# Fitting a nanobody to cytochrome b561

A phenylalanine sits on a helix of cytochrome b561 from Pseudomonadaceae, its nonpolar ring flanked by arginines and acidic side chains. That mixed surface is our target, and the binder is a 120-residue nanobody. Every structure and outcome here comes from computation, with nothing measured in a lab.

Target sequence: MIRFHGQAATHNAGLLIGRLCRHFHHKGSIETMEDGAQVRFDFGQCRMRAVAEHLLLDCQVADEPAGQRMRFVLEDHLLRFARHETLQLEWQAAPLEDDA

Starting nanobody: EVQLVESGGGLVQAGGSLRLSCAASGFTVSTTGMTWYRQAPGKEREWVAAITLSGSTTYADSVKGRFTISRDNSKNTVYLQMNSLKPEDTAVYYCNVPKDPFRPGGDDYWGQGTQVTVSS

The two are predicted to dock like this:
Amino acid sequence: MIRFHGQAATHNAGLLIGRLCRHFHHKGSIETMEDGAQVRFDFGQCRMRAVAEHLLLDCQVADEPAGQRMRFVLEDHLLRFARHETLQLEWQAAPLEDDA
Amino acid sequence: EVQLVESGGGLVQAGGSLRLSCAASGFTVSTTGMTWYRQAPGKEREWVAAITLSGSTTYADSVKGRFTISRDNSKNTVYLQMNSLKPEDTAVYYCNVPKDPFRPGGDDYWGQGTQVTVSS
């Protein structure tokens, strides 16, 4: 199990999460929350949150190939949906130890 | 249709370098992620390096610092620069592109592979 985080500075995080949920509705399971949503795909899951002026992504996948697929899916759709602003999506590996 | 063609493999002495190419047709490499895998005799296929559509790269620990993945959008090609090669790097190298990024598995597009042999 591999964890990693993504973030992008944006004042439109809630709007982008909404667009992602609408698009992902038929691709995976969506659970909406007060501050965002969680999506579950066959290859992994991502918790998306709108916090202050940031979009935050917390991803869990089984292995490195699934991690590449998750990053691709999220980048492809976020960059396409954010046509009126420049998103720089930054990825960071999560600590090997989980919060148990 | 979508085709991936690896090239650049060969026989090289330990410590040497090779550059592999994955030429793509039927899609644009800048619109998808691409991944290099390798399979040594008697072993399972393992991932080696990946590049996202934004250009972010990741590497397996066994190749980090020695291999570099890159992309040339004008040639619709992804490269794997392999430096400081070791006999353990001997394998058939494959490039891979998701057919459906939401459906992992055997439906991905794979090249036919290029053999890399590193002699001691």

Numbering runs sequentially along each chain, without an antibody scheme. The phenylalanine is target F72, and its helix also carries Q68, R69, E75 and D76. The nanobody's CDR1 and CDR2 loops meet this helix, while CDR3 reaches past it toward target F24, F41 and D42. Each design makes one or more swaps in the baseline, the best nanobody so far.

## The CDR2 and CDR3 contacts

The first design is L53P + T58Q, or in the notation used here, L53->P + T58->Q. In CDR2, L53 rests against target F72, E75 and D76, while T58 only grazes Q68 and R71. The pair is predicted to strengthen binding and becomes the baseline. P53 keeps F72 and E75, and the longer Q58 lies against Q68 and R71, though binder I51 loses its backbone hydrogen bond to Q68. A stiffer loop or the extra reach could explain the gain.

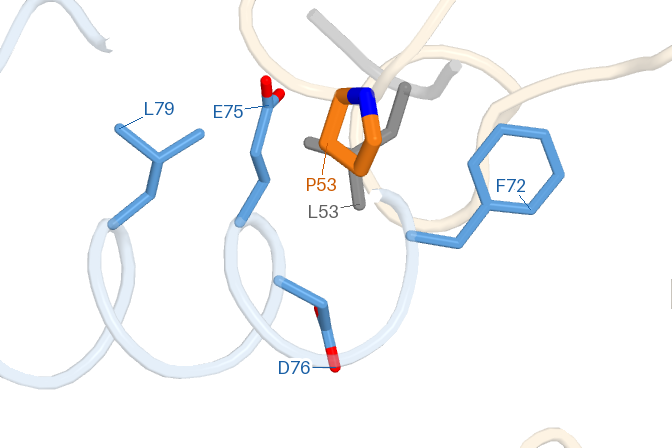
L53->P beside target F72, E75 and D76, with the old side chain gray, the new one orange and target residues blue. Throughout, dashed lines are the polar contacts of just the one model drawn; some don't hold up in repeat predictions, and the text doesn't count them.

P101->F replaces a CDR3 proline that sits against target V73. It ranks far worse, and the nanobody can no longer be placed reliably. The loop may need proline's bend, or lack room for a phenyl ring.

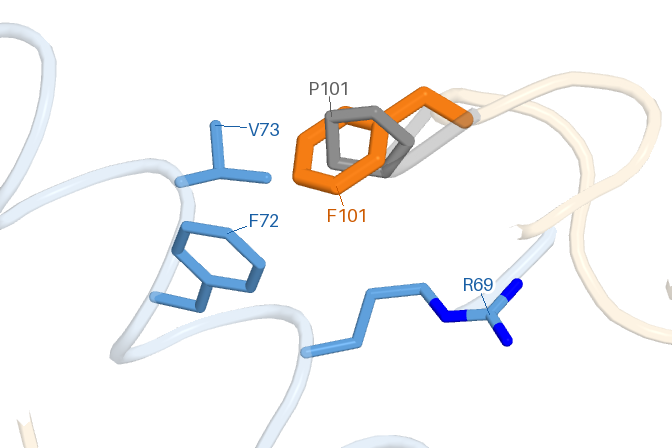
P101->F with target R69, F72 and V73.

P104->S changes another CDR3 proline, this one touching target F43 and R69. The calculation favors it, and it carries forward. Serine hydrogen-bonds to target D42 through backbone and side chain, and binder R103 gains a backbone bond to target R69. Proline has neither an amide hydrogen nor a hydroxyl to offer an aspartate, which probably explains the difference.

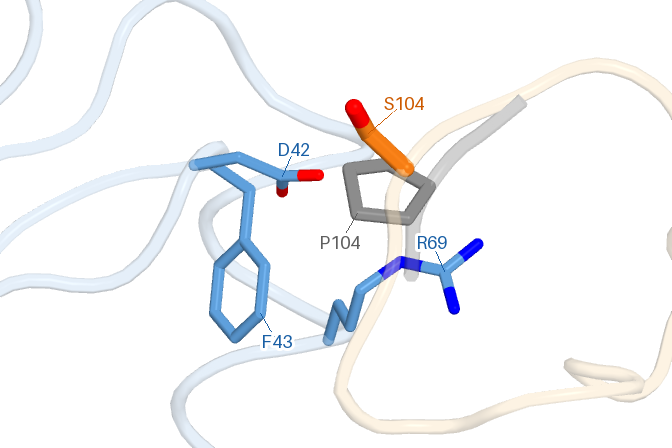
P104->S beside target D42, F43 and R69.

P98->H puts histidine where the binder's proline leans on target F72. The ranking is about the same, so the baseline stays. H98 keeps F72 and hydrogen-bonds to target R69, but binder T52 loses its bond to target E75. The gains and losses may cancel.

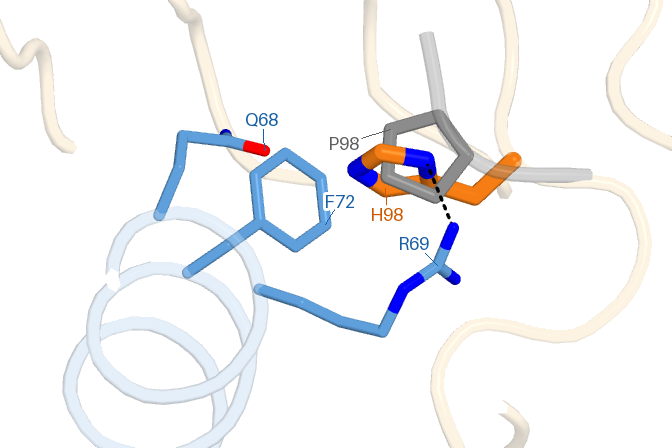
P98->H near target Q68, R69 and F72.

F102->W enlarges the CDR3 ring that occupies a pocket of target F24, K27, F41, V73 and H77. This is predicted to weaken binding. Tryptophan touches the same residues, so the contacts alone don't explain the drop.

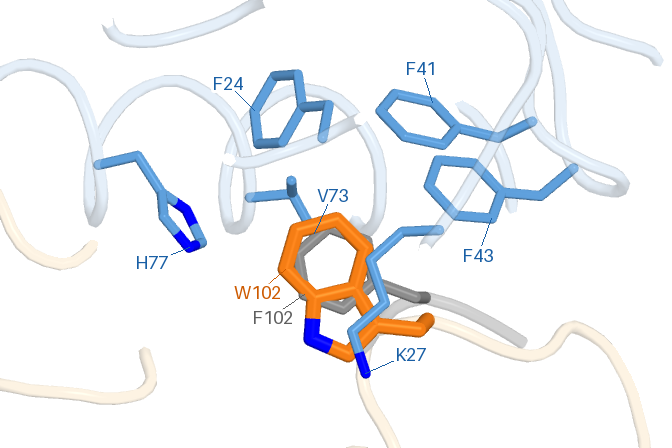
F102->W among target F24, K27, F41, V73 and H77.

## The rim and the loops together

S56->R lengthens a CDR2 residue that just brushes target E75, L89 and W91. The calculation strongly disfavors it and finds no dependable binding position. Arginine could in principle pair with E75, but its bulk may not fit here.

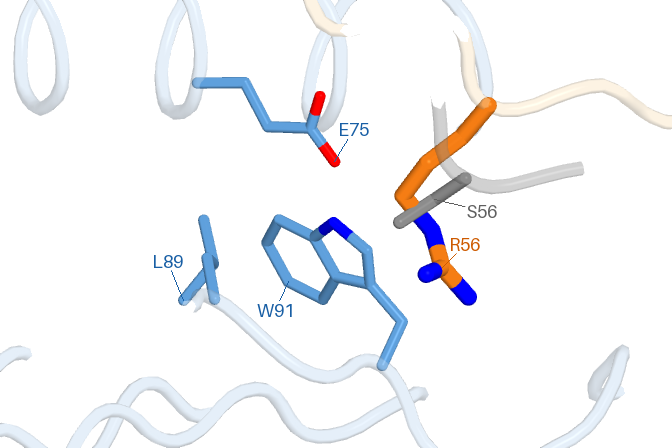
S56->R with target E75, L89 and W91.

In CDR1, T31->I + T35->V removes hydroxyls at the margin of the interface: T31 grazes target D76, and T35 grazes Q68 and F72. This design ranks far worse. V35 settles against F72 and I31 stays at the fringe of D76, which leaves the large loss unexplained.

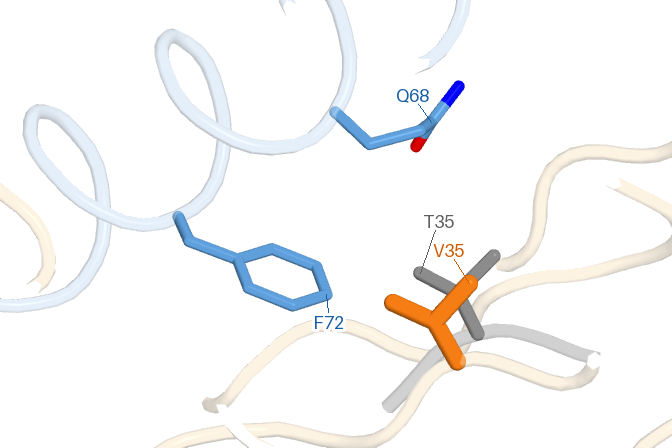
T35->V beside target Q68 and F72.

P53->K + F102->S + R103->Y + S104->A alters the proline on target F72 and E75, the pocket ring, and the residues bonded to target R69 and D42. Predicted binding weakens sharply, with no trustworthy placement. Emptying the pocket is a plausible cause, though no single swap can be blamed.

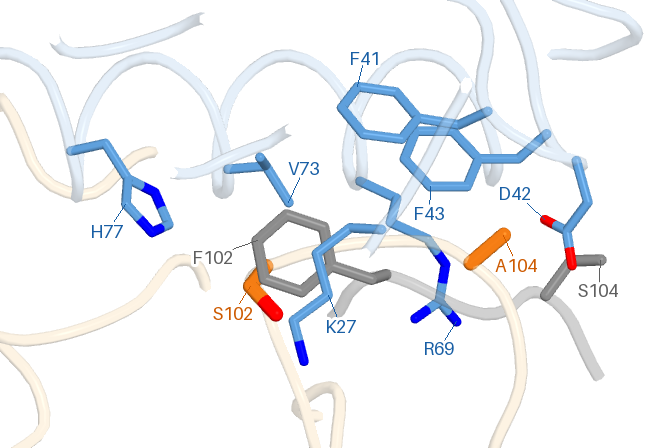
F102->S and S104->A, laid onto the earlier design's pose, near target K27, F41, D42 and R69.

P53->L + Q58->T + R103->S + S104->G restores the original CDR2 residues along target Q68 to E75, and again changes the partners of R69 and D42. It too ranks far worse, and its docking is uncertain. Undoing an earlier gain while removing the hydroxyl that meets D42 may compound the damage.

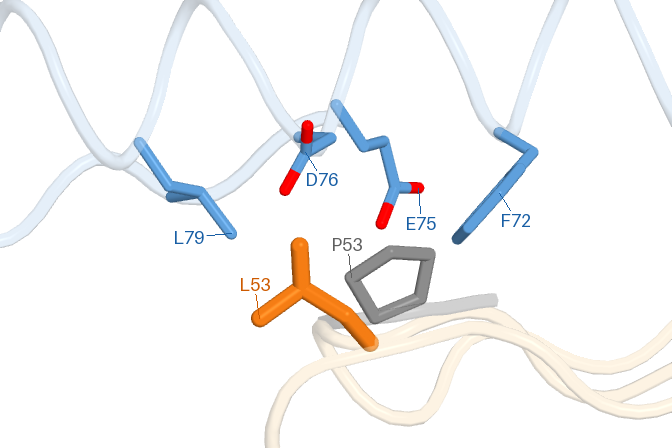
P53->L against target F72, E75 and D76.

Next comes T31->D + M34->F + A50->R + D108->N. Binder T31 and M34 lightly touch target D76 and F72 respectively, A50 rests on Q68, and D108 forms a salt bridge with R69. The set is heavily disfavored by the calculation, leaving no clear complex. Crowding and the loss of the charge facing R69 are both candidate causes.

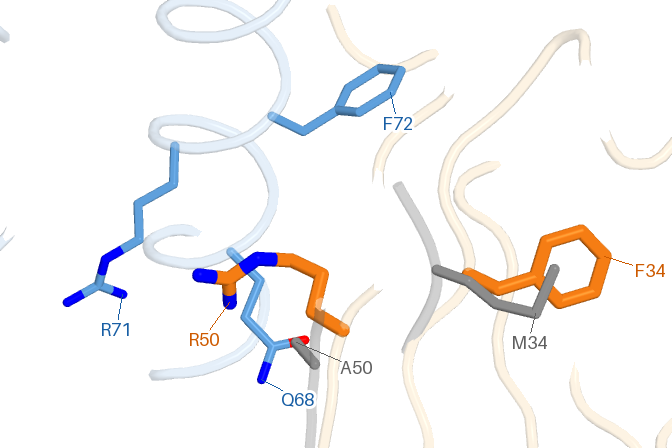
A50->R and M34->F near target Q68, R71 and F72.

## Around the target's acidic residues

P53->D introduces an acid where proline contacts target F72 and E75. Binding is predicted to diminish greatly, and the model settles on no reliable arrangement. Aspartate is probably a poor neighbor for both the nonpolar ring and the negative charges of E75 and D76.

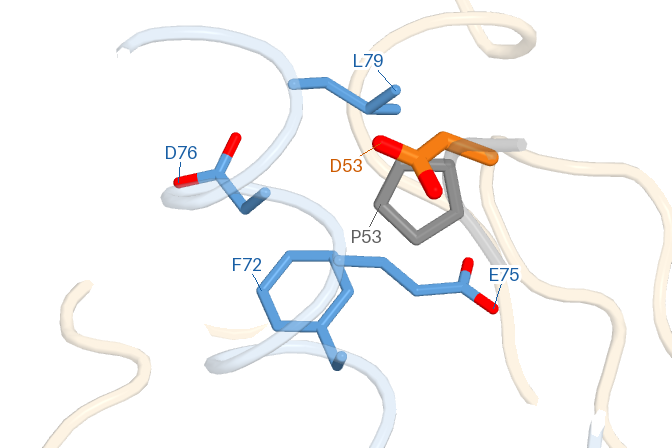
P53->D beside target F72, E75 and D76.

S56->G + S104->R changes the serine skimming target E75, L89 and W91 and the serine bonded to D42. The pair ranks worse. G56 makes no lasting contact, while R104 keeps the backbone bond to D42 and touches target F43. Despite its positive charge, it doesn't replace serine's side-chain bond, which may account for some of the loss.

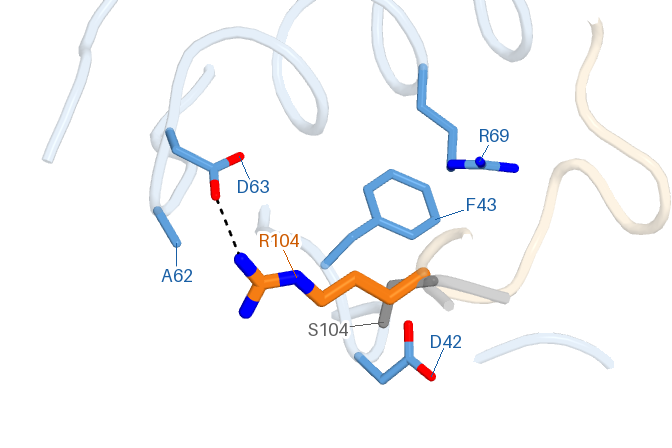
S104->R with target D42, F43 and R69.

T31->M extends the CDR1 residue at the edge of target D76. The calculation disfavors it. Methionine only skims D76 and R80, perhaps leaving a greasy chain exposed among charges.

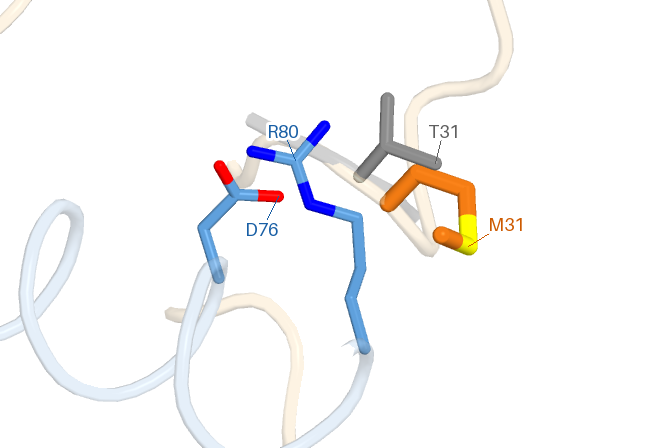
T31->M near target D76 and R80.

R103->S shortens a CDR3 residue whose backbone bonds to target R69. It is predicted to weaken binding. That bond survives, but neighboring S104 loses its hydrogen bonds to target D42, suggesting that the arginine helps hold the loop in position.

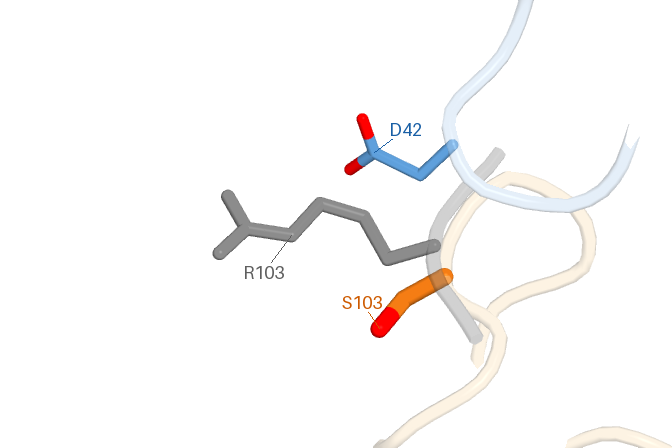
R103->S with target D42.

## The central helix and the neighboring pocket

I51->R + T52->S + S56->R + P98->G works along the helix. Binder I51 grazes target F72 and P98 rests on it; T52 contacts R71 and F72 and hydrogen-bonds to E75, which S56 brushes. The design ranks far worse and has no convincing position on the target. Bulky arginines and a looser CDR3 may both contribute, and S56->R was already costly alone.

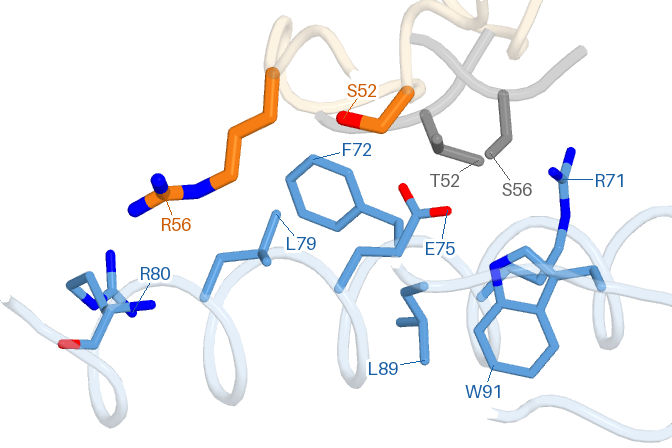
T52->S and S56->R near target R71, F72, E75 and W91.

P101->F returns, now in a baseline carrying S104, where the proline makes only glancing contact with target F43, R69 and V73. Again the calculation strongly disfavors it and cannot place the nanobody with confidence. Since this proline touches so little, its value probably lies in its shape or compactness.

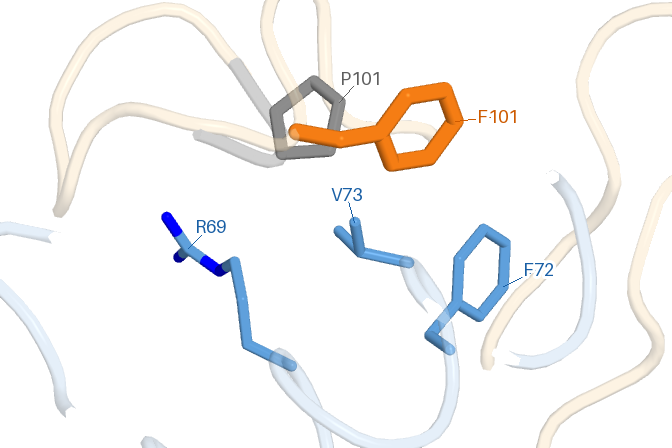
P101->F beside target R69, F72 and V73.

T31->I + T32->K + T35->V + P98->H combines earlier swaps with a new one at position 32. Binder T31 skims target D76, T32 and T35 skim F72 (T35 also Q68), and P98 lies against F72. The combination is predicted to boost binding and becomes the baseline. V35 now presses on Q68 and F72, H98 on R69 and F72, and binder A50 shifts onto F72. I31 has no persistent contact, K32 hardly reaches F72, and binder T52 loses its bond to E75.

Fuller enclosure of F72 may be the benefit. Yet T31->I + T35->V ranked far worse as a pair, and P98->H alone was neutral. The swaps seem to depend on one another, and T32->K, never tried alone, cannot take the credit.

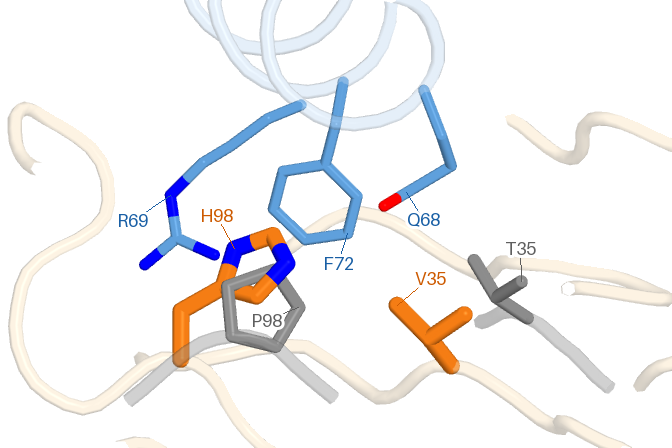
P98->H and T35->V around target Q68, R69 and F72.

S54->G removes a CDR2 side chain from a residue that, in this baseline, bonds to target D76 through both hydroxyl and backbone. It ranks better and is kept. The G54 backbone bonds to target E75 instead, binder T52 recovers its own E75 bond, and framework W47 regains target P65, although binder Q58 loses a bond to the R71 backbone. Glycine's flexibility may let the turn after P53 sit more comfortably on the helix.

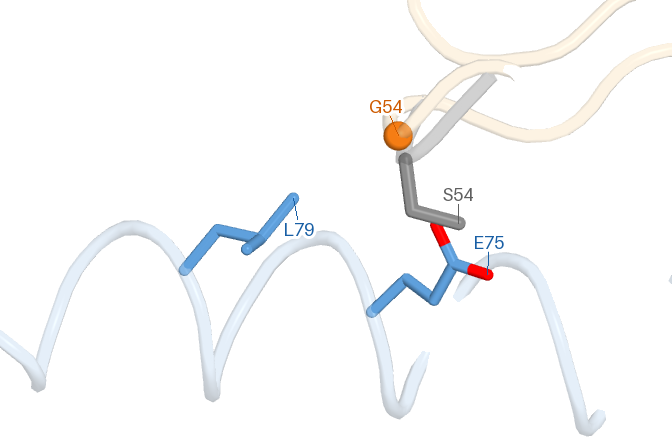
S54->G near target E75 and L79, with the old binder laid onto the new pose.

F102->Q puts a polar amide in place of the ring among target F24, K27, F41, V73 and H77. Predicted binding diminishes sharply. Glutamine keeps F24 and K27 but loses F41, V73 and H77. Together with the tryptophan result, this suggests a pocket suited to a nonpolar ring of phenylalanine's size.

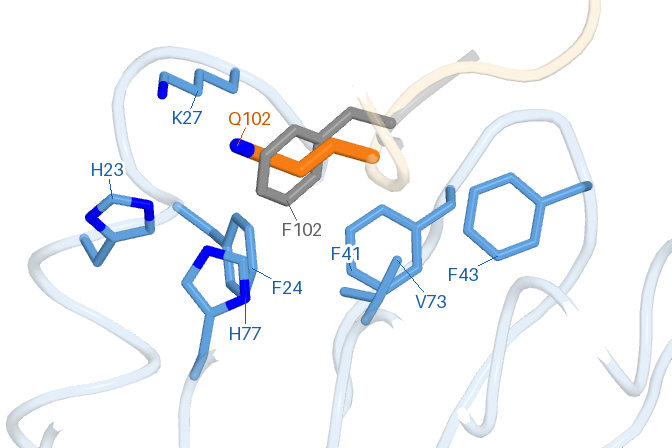
F102->Q among target F24, K27, F41, V73 and H77.

## The whole interface

The best design carries T31->I + T32->K + T35->V + L53->P + S54->G + T58->Q + P98->H + P104->S. It ranks far better than the start, and its interface is predicted with confidence.

Final nanobody: EVQLVESGGGLVQAGGSLRLSCAASGFTVSIKGMVWYRQAPGKEREWVAAITPGGSTQYADSVKGRFTISRDNSKNTVYLQMNSLKPEDTAVYYCNVHKDPFRSGGDDYWGQGTQVTVSS

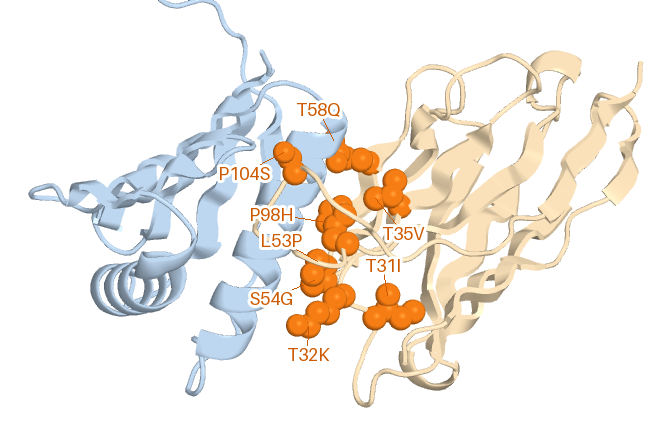
The final complex, with the target pale blue, the binder pale orange and side chains that differ from the start as orange spheres.

In CDR3, the predictions favor phenylalanine at 102 for the pocket, proline at 101, and a small hydrogen-bond donor, serine, at 104 for target D42, apparently supported by R103. Target R69 is held by the backbones of binder D100 and R103 and by a salt bridge from D108.

Along the helix, they favor surrounding target F72 with binder V35, T52, P53 and H98, with V35 and H98 paying off only in a set that includes I31 and K32. The T52 hydroxyl and G54 backbone serve target E75, while W47 and Q58 cover the end near E64.

The predictions argue against a larger or polar residue at 102, a phenyl ring at 101, an acid at 53, arginine at 56, methionine at 31 and serine at 103. They also favor judging the swaps around F72 together, since a pair that ranks poorly alone can belong to a better design.